The binder covers a mostly strand-built surface of a YolD-like protein, where acidic side chains lie among aromatic and aliphatic ones, and extends to a neighbouring loop and helix. It is a 72-residue minibinder that meets this surface with two helices.

Target sequence: MENQSWGTPKIEGRGMVKWQPFASLPEQFIGISEMINDLNKVPKPIVSEDMWEQIERGLIHSMQTHEEILISYYRDGLIHDMYINVQHIEPMLKTIYCTDAFGLNTEFKFDELINMY

Starting binder: HEEEEEEEIEEEIRRLLEKFKKNVERFARRYERKLARASSPEEERNIILLFINQLINYGERAINRLLEIASQ

Backbone model:
């Protein structure tokens, strides 16, 4: 990885934006995330049948109405929150396919979901 | 002319930064409410650390989106 000056990025070439890489940022995110994970790990919460039915209805509602919802999910020993738009629910794979607040694709297994708001 | 393409990319980046700001603000309000209801210093610490982790995750996702825009 190349460490570059922190100057303003310059646009070069036709039809493409060239960015100076922030070479240390990805490494910083990984290291900090791992430290937080190690400090705050919790057991996986138990999701009741009643809670799962509420989550399922909310997922279907989001998919049908294109409304953004806030979910909580358990991954890597931690509880996370994310605003998502549900694009597709695949029961055979027990997976929901979503986009995040930035439009990036993401997915969750049913057993990762612990709450919906 | 290439100036029009640069303006479109800059507008996409501006929109991305506004989405990032709004996301940070809505998570900050949520975690502020959680902190107001915390009953112990350990709970306060855990809430703060989870908020920091949330900011890191959204920063990573925003950077990934920025790289997609830059590769157009």
């Amino acid at each position: 990885m190349e460490n570059q000056s922190w100057g303003t990025p310059k646009i070069e070439g036709r039809g493409m934006v060239k960015w100076q890489p922030f070479a240390s940022l990805p490494e910083q995110f990984i290291g900090i995330s791992e430290m937080i994970n190690d400090l705050n790990k919790v057991p996986k919460p138990i999701v009741s049948e009643d809670m799962w039915e509420q989550i399922e209805r909310g997922l279907i509602h989001s998919m049908q109405t294109h409304e953004e919802i806030l979910i909580s999910y358990y991954r890597d020993g931690l509880i996370h929150d994310m605003y998502i738009n549900v694009q597709h629910i695949e029961p055979m794979l027990k997976t929901i396919y979503c986009t995040d607040a930035f439009g990036l694709n993401t997915e969750f297994k049913f057993d990762e979901l612990i709450n919906m708001y | 002319h290439e100036e029009e393409e640069e303006e479109e990319i800059e507008e996409e980046i501006r929109r991305l930064l506004e989405k990032f700001k709004k996301n940070v603000e809505r998570f900050a309000r949520r975690y502020e409410r959680k902190l107001a209801r915390a009953s112990s210093p350990e709970e306060e610490r855990n809430i703060i650390l989870l908020f920091i982790n949330q900011l890191i995750n959204y920063g990573e996702r925003a950077i990934n989106r920025l790289l997609e825009i830059a590769s157009q």

At the start, the binder's Leu16, Lys19, Phe20, Tyr58, Arg61, Ala62 and Arg65 gather around Phe102 in a target loop, while basic binder side chains pair with the target's Glu68, Asp81 and Asp100. All structures and binding outcomes here are computed, and none comes from measurement. Each mutant is made from and compared with the template, the best design up to that point.

## Mutant 1: Leu49Val, Arg61Met

With Leu49Val and Arg61Met in helix 2, the binder is predicted to hold the target less firmly. Leu49 only grazes the target, whereas Arg61 lies against target Phe102 and forms a salt bridge with Asp100. Methionine cannot keep that charge pair, but the mutant has no reliable modelled position, and neither mutation is isolated. The starting design remains the template.

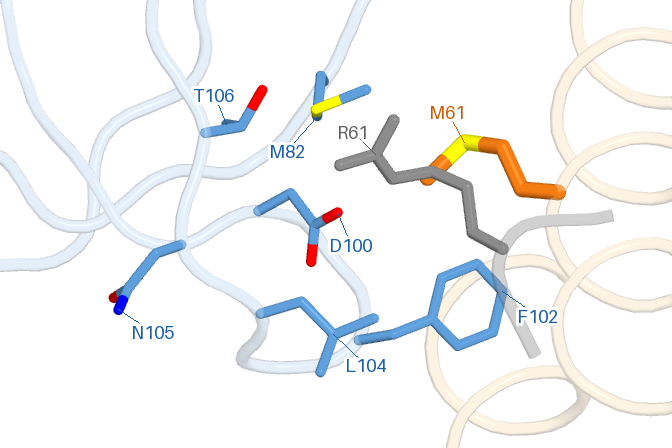
Arg61Met near target Asp100 and Phe102, with the old side chain gray, the new one orange and target residues blue. Only one of the repeated predictions is pictured each time, with dashes for its possible hydrogen bonds; some don't hold up in repeat predictions, and the text doesn't count them.

## Mutant 2: Leu50Arg, Asn57Thr

When Leu50Arg and Asn57Thr are introduced in helix 2, the modelled complex is tighter. Leu50 has no consistent partner, but Arg50 rests on target Ile79 and forms a salt bridge with Asp81, which also gains contacts from the binder's Tyr31 and Gln54. Position 57 stays marginal, so the new charge pair is the likelier, though unproven, cause. Both mutations are kept.

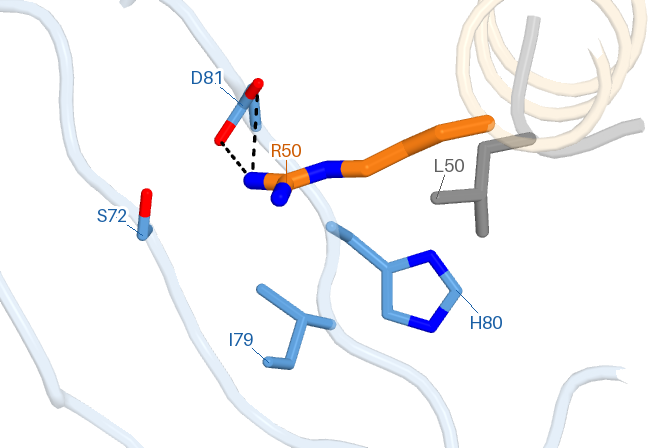
Leu50Arg beside target Ser72, Ile79, His80 and Asp81.

## Mutant 3: Leu16Arg, Arg65Glu

With Leu16Arg in helix 1 and Arg65Glu in helix 2, predicted affinity falls sharply. Both original residues touch target Phe102, and Arg65 also reaches Leu104. The mutant cannot be placed with confidence. A charge replacing leucine by the ring, or an acid near target Asp100, could be responsible. Neither mutation is kept.

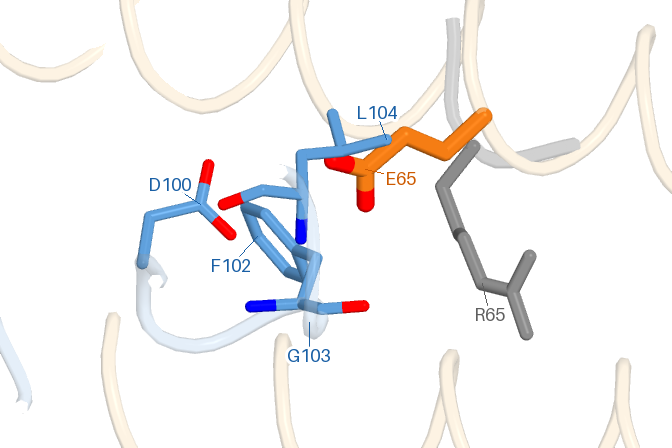
Arg65Glu near target Asp100, Phe102 and Leu104, with the mutant overlaid on the template's pose.

## Mutant 4: Arg61His

With Arg61His alone, the binder is expected to hold the target far less firmly. In the template, Arg61 lies across target Met82, Phe102 and Leu104, pairs with Asp100 and hydrogen-bonds to the Asn105 backbone. The mutant yields no dependable complex, suggesting that a short, polar ring fits this site poorly. The template stands.

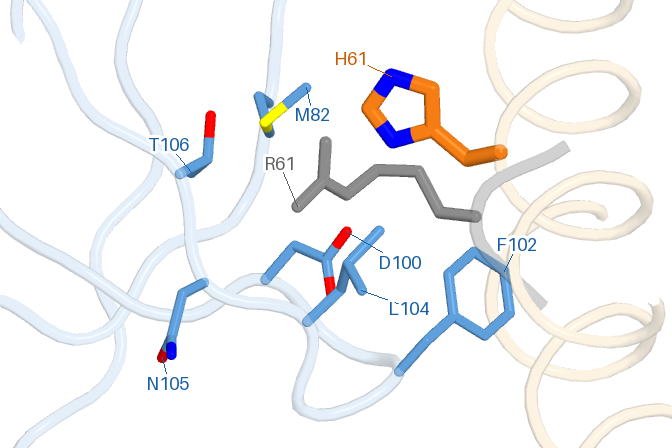
Arg61His among target Met82, Asp100, Phe102 and Asn105.

## Mutant 5: Arg45Ile

When Arg45Ile is introduced in helix 2, the computed complex is essentially no different in strength. Arg45 merely brushes target Leu39 and isoleucine finds no lasting contact, so the position appears peripheral. The mutation is not adopted.

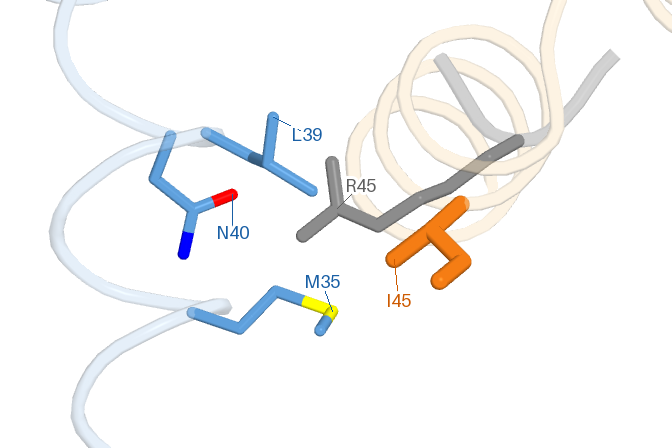
Arg45Ile near target Met35, Leu39 and Asn40.

## Mutant 6: Asn23Asp, Arg65Glu

With Asn23Asp and Arg65Glu, predicted affinity drops steeply. Asn23, in helix 1, skirts target Tyr83, Ala101 and Phe102, while Arg65 covers Phe102 and Leu104. No trustworthy arrangement emerges for the mutant. The added acids may be repelled by this acidic surface, although Arg65Glu again comes with another change. Both are discarded.

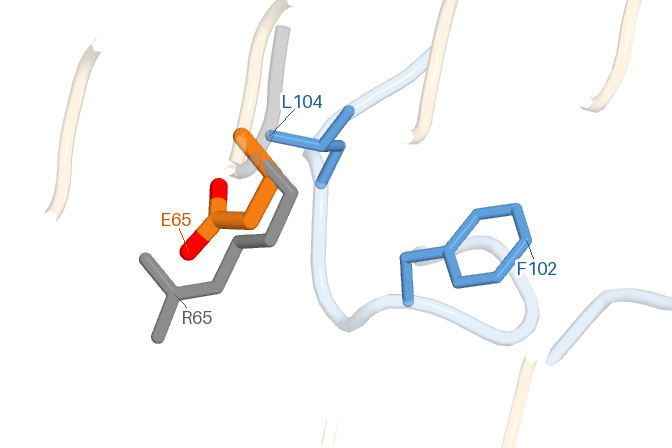
Arg65Glu beside target Phe102 and Leu104, with the mutant superimposed on the template's pose.

## Mutant 7: Glu10Leu, Arg45Glu

With Glu10Leu and Arg45Glu, the binder is predicted to hold the target about as firmly. Position 10, in helix 1, engages the target with neither side chain, and position 45 gives up only its faint touch on target Leu39. An acid seems tolerable at this edge. The template is unchanged.

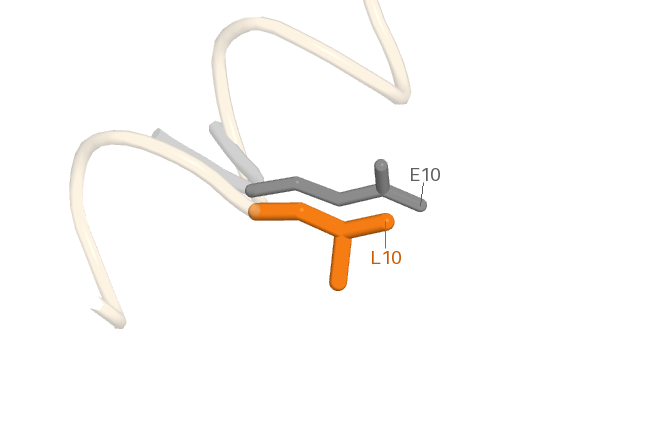
Glu10Leu, with the old binder overlaid on the new pose and no target residue near enough to draw.

## Mutant 8: Leu49Ile, Arg65Lys

When Leu49Ile and Arg65Lys are introduced, the predicted complex is tighter. Both conservative replacements keep their target partners, Asn40 for position 49 and Phe102 and Leu104 for position 65. Elsewhere, binder Phe27 leaves target Tyr83, and binder Gln54 loses its hydrogen bond to the target's Asp81 backbone. The contacts do not explain the gain. Both mutations enter the template.

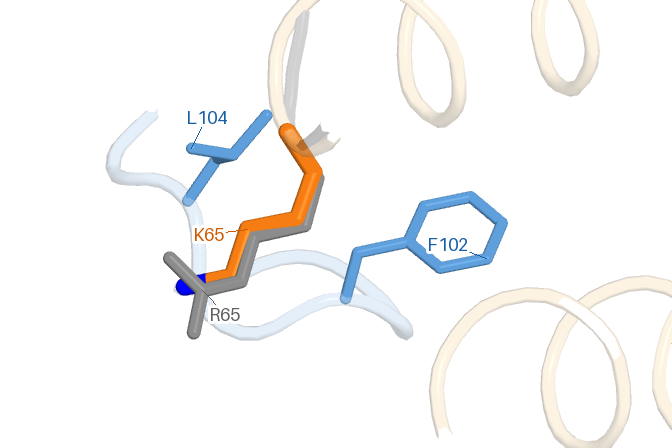
Arg65Lys beside target Phe102 and Leu104, with the old binder overlaid on the new pose.

## Mutant 9: Lys34Leu

With Lys34Leu in helix 1, computed affinity rises. Lys34 pairs with target Asp81 in the starting design but has no stable partner in the current template, and leucine has none either. Binder Tyr58 gains contact with target Met82, so the effect may be indirect, perhaps through leucine's preference for helices. The mutation is carried forward.

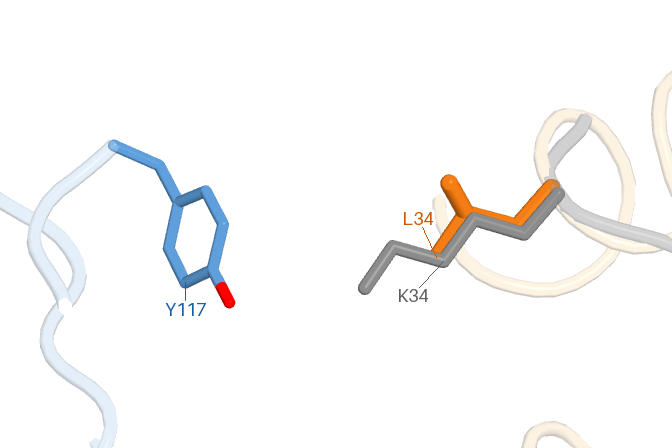
Lys34Leu with target Tyr117.

## Mutant 10: Arg30His, Tyr58Leu, Asn64Met

With Arg30His in helix 1 and Tyr58Leu and Asn64Met in helix 2, the modelled binder holds the target more firmly. His30 keeps contact with target Leu70 and adds Tyr117. Leu58 stays on target Phe102 but gives up Met82 and a hydrogen bond to the Tyr83 backbone, while position 64 remains marginal.

Binder Phe27 now settles on target Asp81 and Tyr83, and binder Gln54 regains its backbone bond, although binder Asn53 loses one to target Ile79. Smaller residues at 30 and 58 may let the helices seat better. All three mutations are kept.

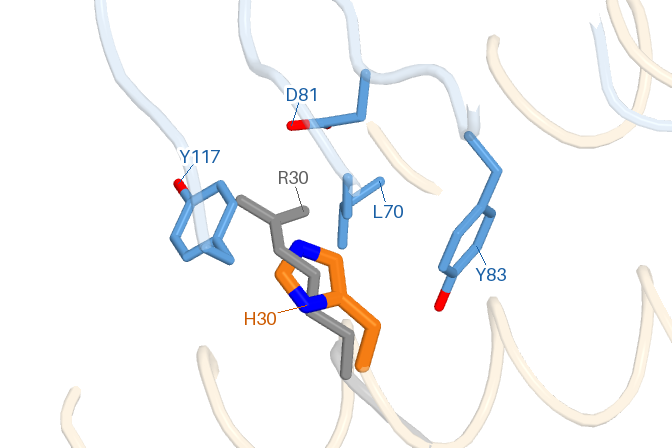
Arg30His among target Leu70, Asp81, Tyr83 and Tyr117, with the old binder overlaid on the new pose.

## Mutant 11: Lys19Arg, Arg26Asn, Asn53Gln, Arg61Lys

When Lys19Arg, Arg26Asn, Asn53Gln and Arg61Lys are introduced, the predicted complex is much weaker. In helix 1, Arg19 loosens from target Phe102 and Asn26 loses the salt bridge to target Glu68. Lys61 still pairs with target Asp100 but no longer reaches Leu104 or Asn105, and binder Lys65 slips off Phe102. Together these losses appear to outweigh Gln53's new contact with target Asn40. The template stands.

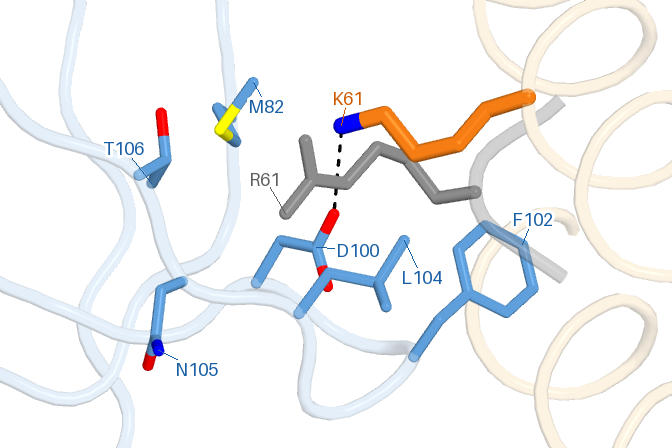
Arg61Lys near target Asp100, Phe102, Leu104 and Asn105.

## Mutant 12: Lys19Gly, Arg50Gln, Ile63Leu

With Lys19Gly, Arg50Gln and Ile63Leu, expected affinity falls a long way. Glycine removes a side chain from target Phe102 and may destabilize helix 1. Gln50 still lies on target Ile79 but offers Asp81 a neutral hydrogen bond in place of a salt bridge. Either change could matter, while position 63 stays outside the interface. None is retained.

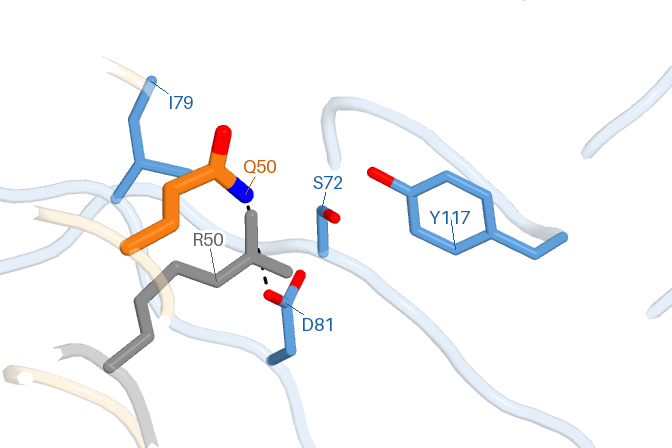
Arg50Gln beside target Ser72, Ile79, Asp81 and Tyr117.

## Mutant 13: Arg61Ile, Lys65Met, Glu68Ile

With Arg61Ile, Lys65Met and Glu68Ile in helix 2, the binder is predicted to hold the target roughly as firmly. Ile61 and Met65 contact only target Phe102, so the links to Asp100 and Asn105 disappear, and binder position 68 no longer grazes target Leu104. The binder's Phe20 and Ala62 also leave Phe102, while its His30 gains a hydrogen bond to target Asp81. Nonpolar packing may offset the losses, and the Asp100 salt bridge appears dispensable in this combination. The template is unchanged.

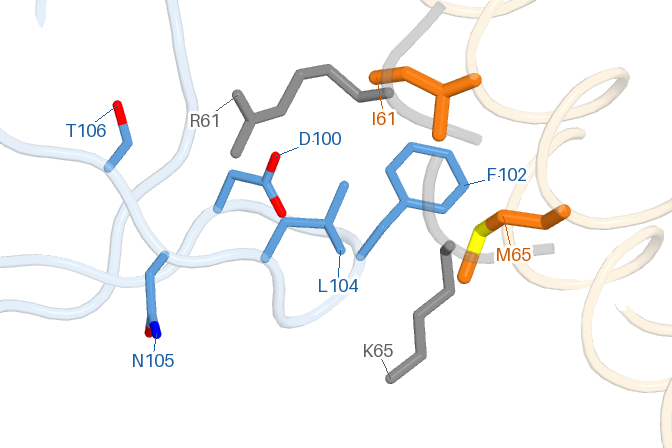
Arg61Ile and Lys65Met near target Asp100, Phe102 and Leu104.

## Mutant 14: Phe27Leu, Tyr31His, Asn53Ala, Gln54Ser

When Phe27Leu and Tyr31His in helix 1 and Asn53Ala and Gln54Ser in helix 2 are introduced, the computed complex is tighter. Leu27 preserves contact with target Asp81 and Tyr83, Ser54 preserves the bond to the Asp81 backbone, and Ala53 finds target Leu78. His31 keeps tyrosine's hydrogen bond to Asp81 and now presses against that residue, and binder His30 gains both interactions. The smaller side chains plausibly allow a closer fit to the strand. All four join the template.

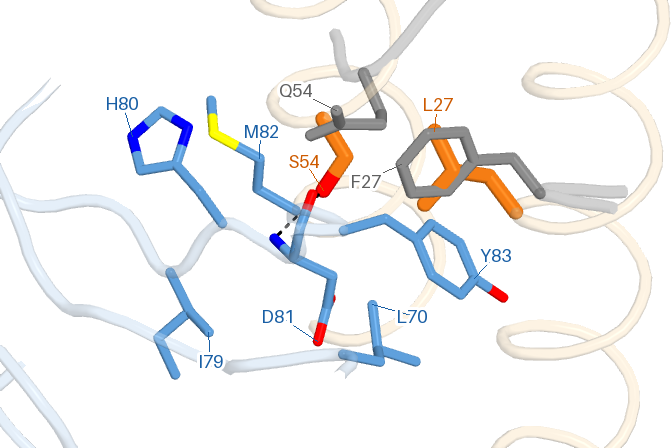
Phe27Leu and Gln54Ser along target Ile79, His80, Asp81, Met82 and Tyr83.

## Mutant 15: Lys19Arg, Arg50Gln, Arg61Gln, Leu67Arg

With Lys19Arg, Arg50Gln, Arg61Gln and Leu67Arg, predicted affinity falls. The glutamines stay against the target but forfeit salt bridges to its Asp81 and Asp100 and hydrogen bonds to its Ser72, Tyr117 and Asn105. Arg19 adds a bond to the target's Ala101 backbone, apparently too little to compensate, and position 67 remains unengaged. The mutations are dropped.

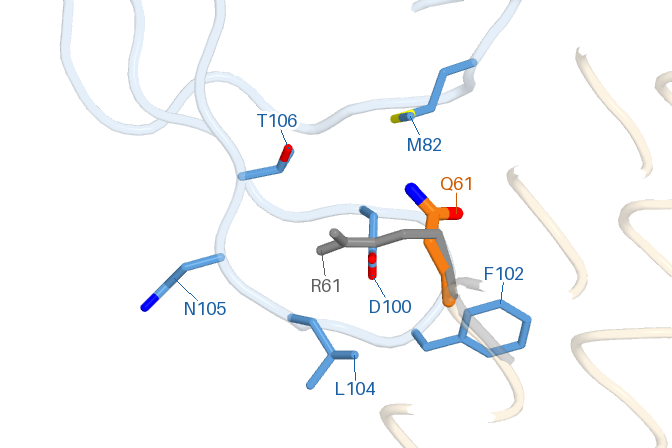
Arg61Gln among target Met82, Asp100, Phe102 and Asn105.

## Mutant 16: Ile49Thr

With Ile49Thr, the binder is expected to hold the target about as firmly as before. Position 49 trades target Asn40 for Leu39, and binder Ile56 picks up target Ile36, which suggests an even exchange along the target helix. The mutation is not kept.

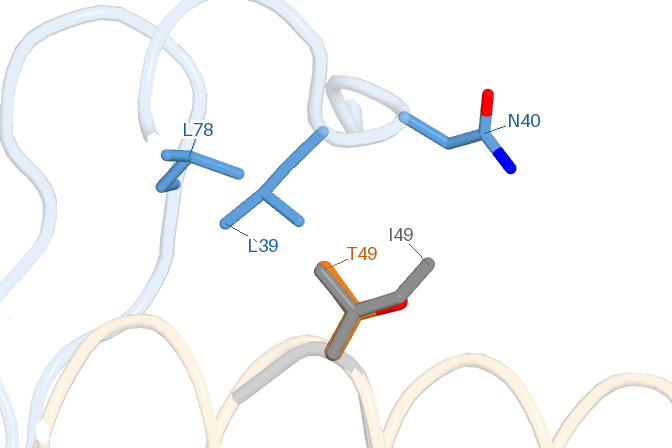
Ile49Thr near target Leu39, Asn40 and Leu78, with the old binder overlaid on the new pose.

## The final design and the target's preferences

Mutant 14 is the best design overall, with a confidently modelled interface and far better predicted binding than the start. It carries Phe27Leu, Arg30His, Tyr31His, Lys34Leu, Leu49Ile, Leu50Arg, Asn53Ala, Gln54Ser, Asn57Thr, Tyr58Leu, Asn64Met and Arg65Lys.

Final binder: HEEEEEEEIEEEIRRLLEKFKKNVERLARHHERLLARASSPEEERNIIIRFIASLITLGERAIMKLLEIASQ

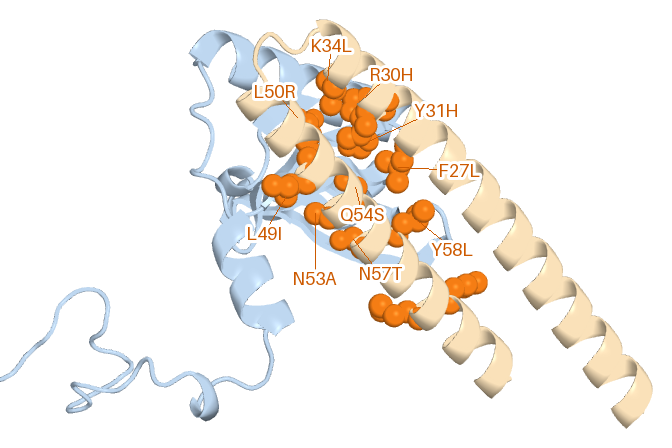
The final complex, with the target pale blue, the binder pale orange and side chains that differ from the start as orange spheres.

The predictions favor a binder anchored on the target's Phe102 and Asp81. Phe102 suits a nonpolar enclosure, formed by binder Leu16, Phe20, Leu58 and Ala62 and the long side chains of Lys19, Arg61 and Lys65. Asp81 suits arginine at binder position 50 and compact hydrogen-bonding residues at 30, 31 and 54, with modest nonpolar side chains nearby at 27 and 53. Binder arginines at 26 and 61 match target Glu68 and Asp100, although isoleucine at 61 is tolerated alongside other nonpolar changes. Binder positions 10, 45 and 49 allow some latitude.

The predictions disfavor histidine at binder position 61. Less certainly, because these mutations occur only in combination, they also argue against acids at 23 and 65, arginine at 16, glycine at 19, methionine, lysine or glutamine at 61, and loss of the positive charge at 26 or 50.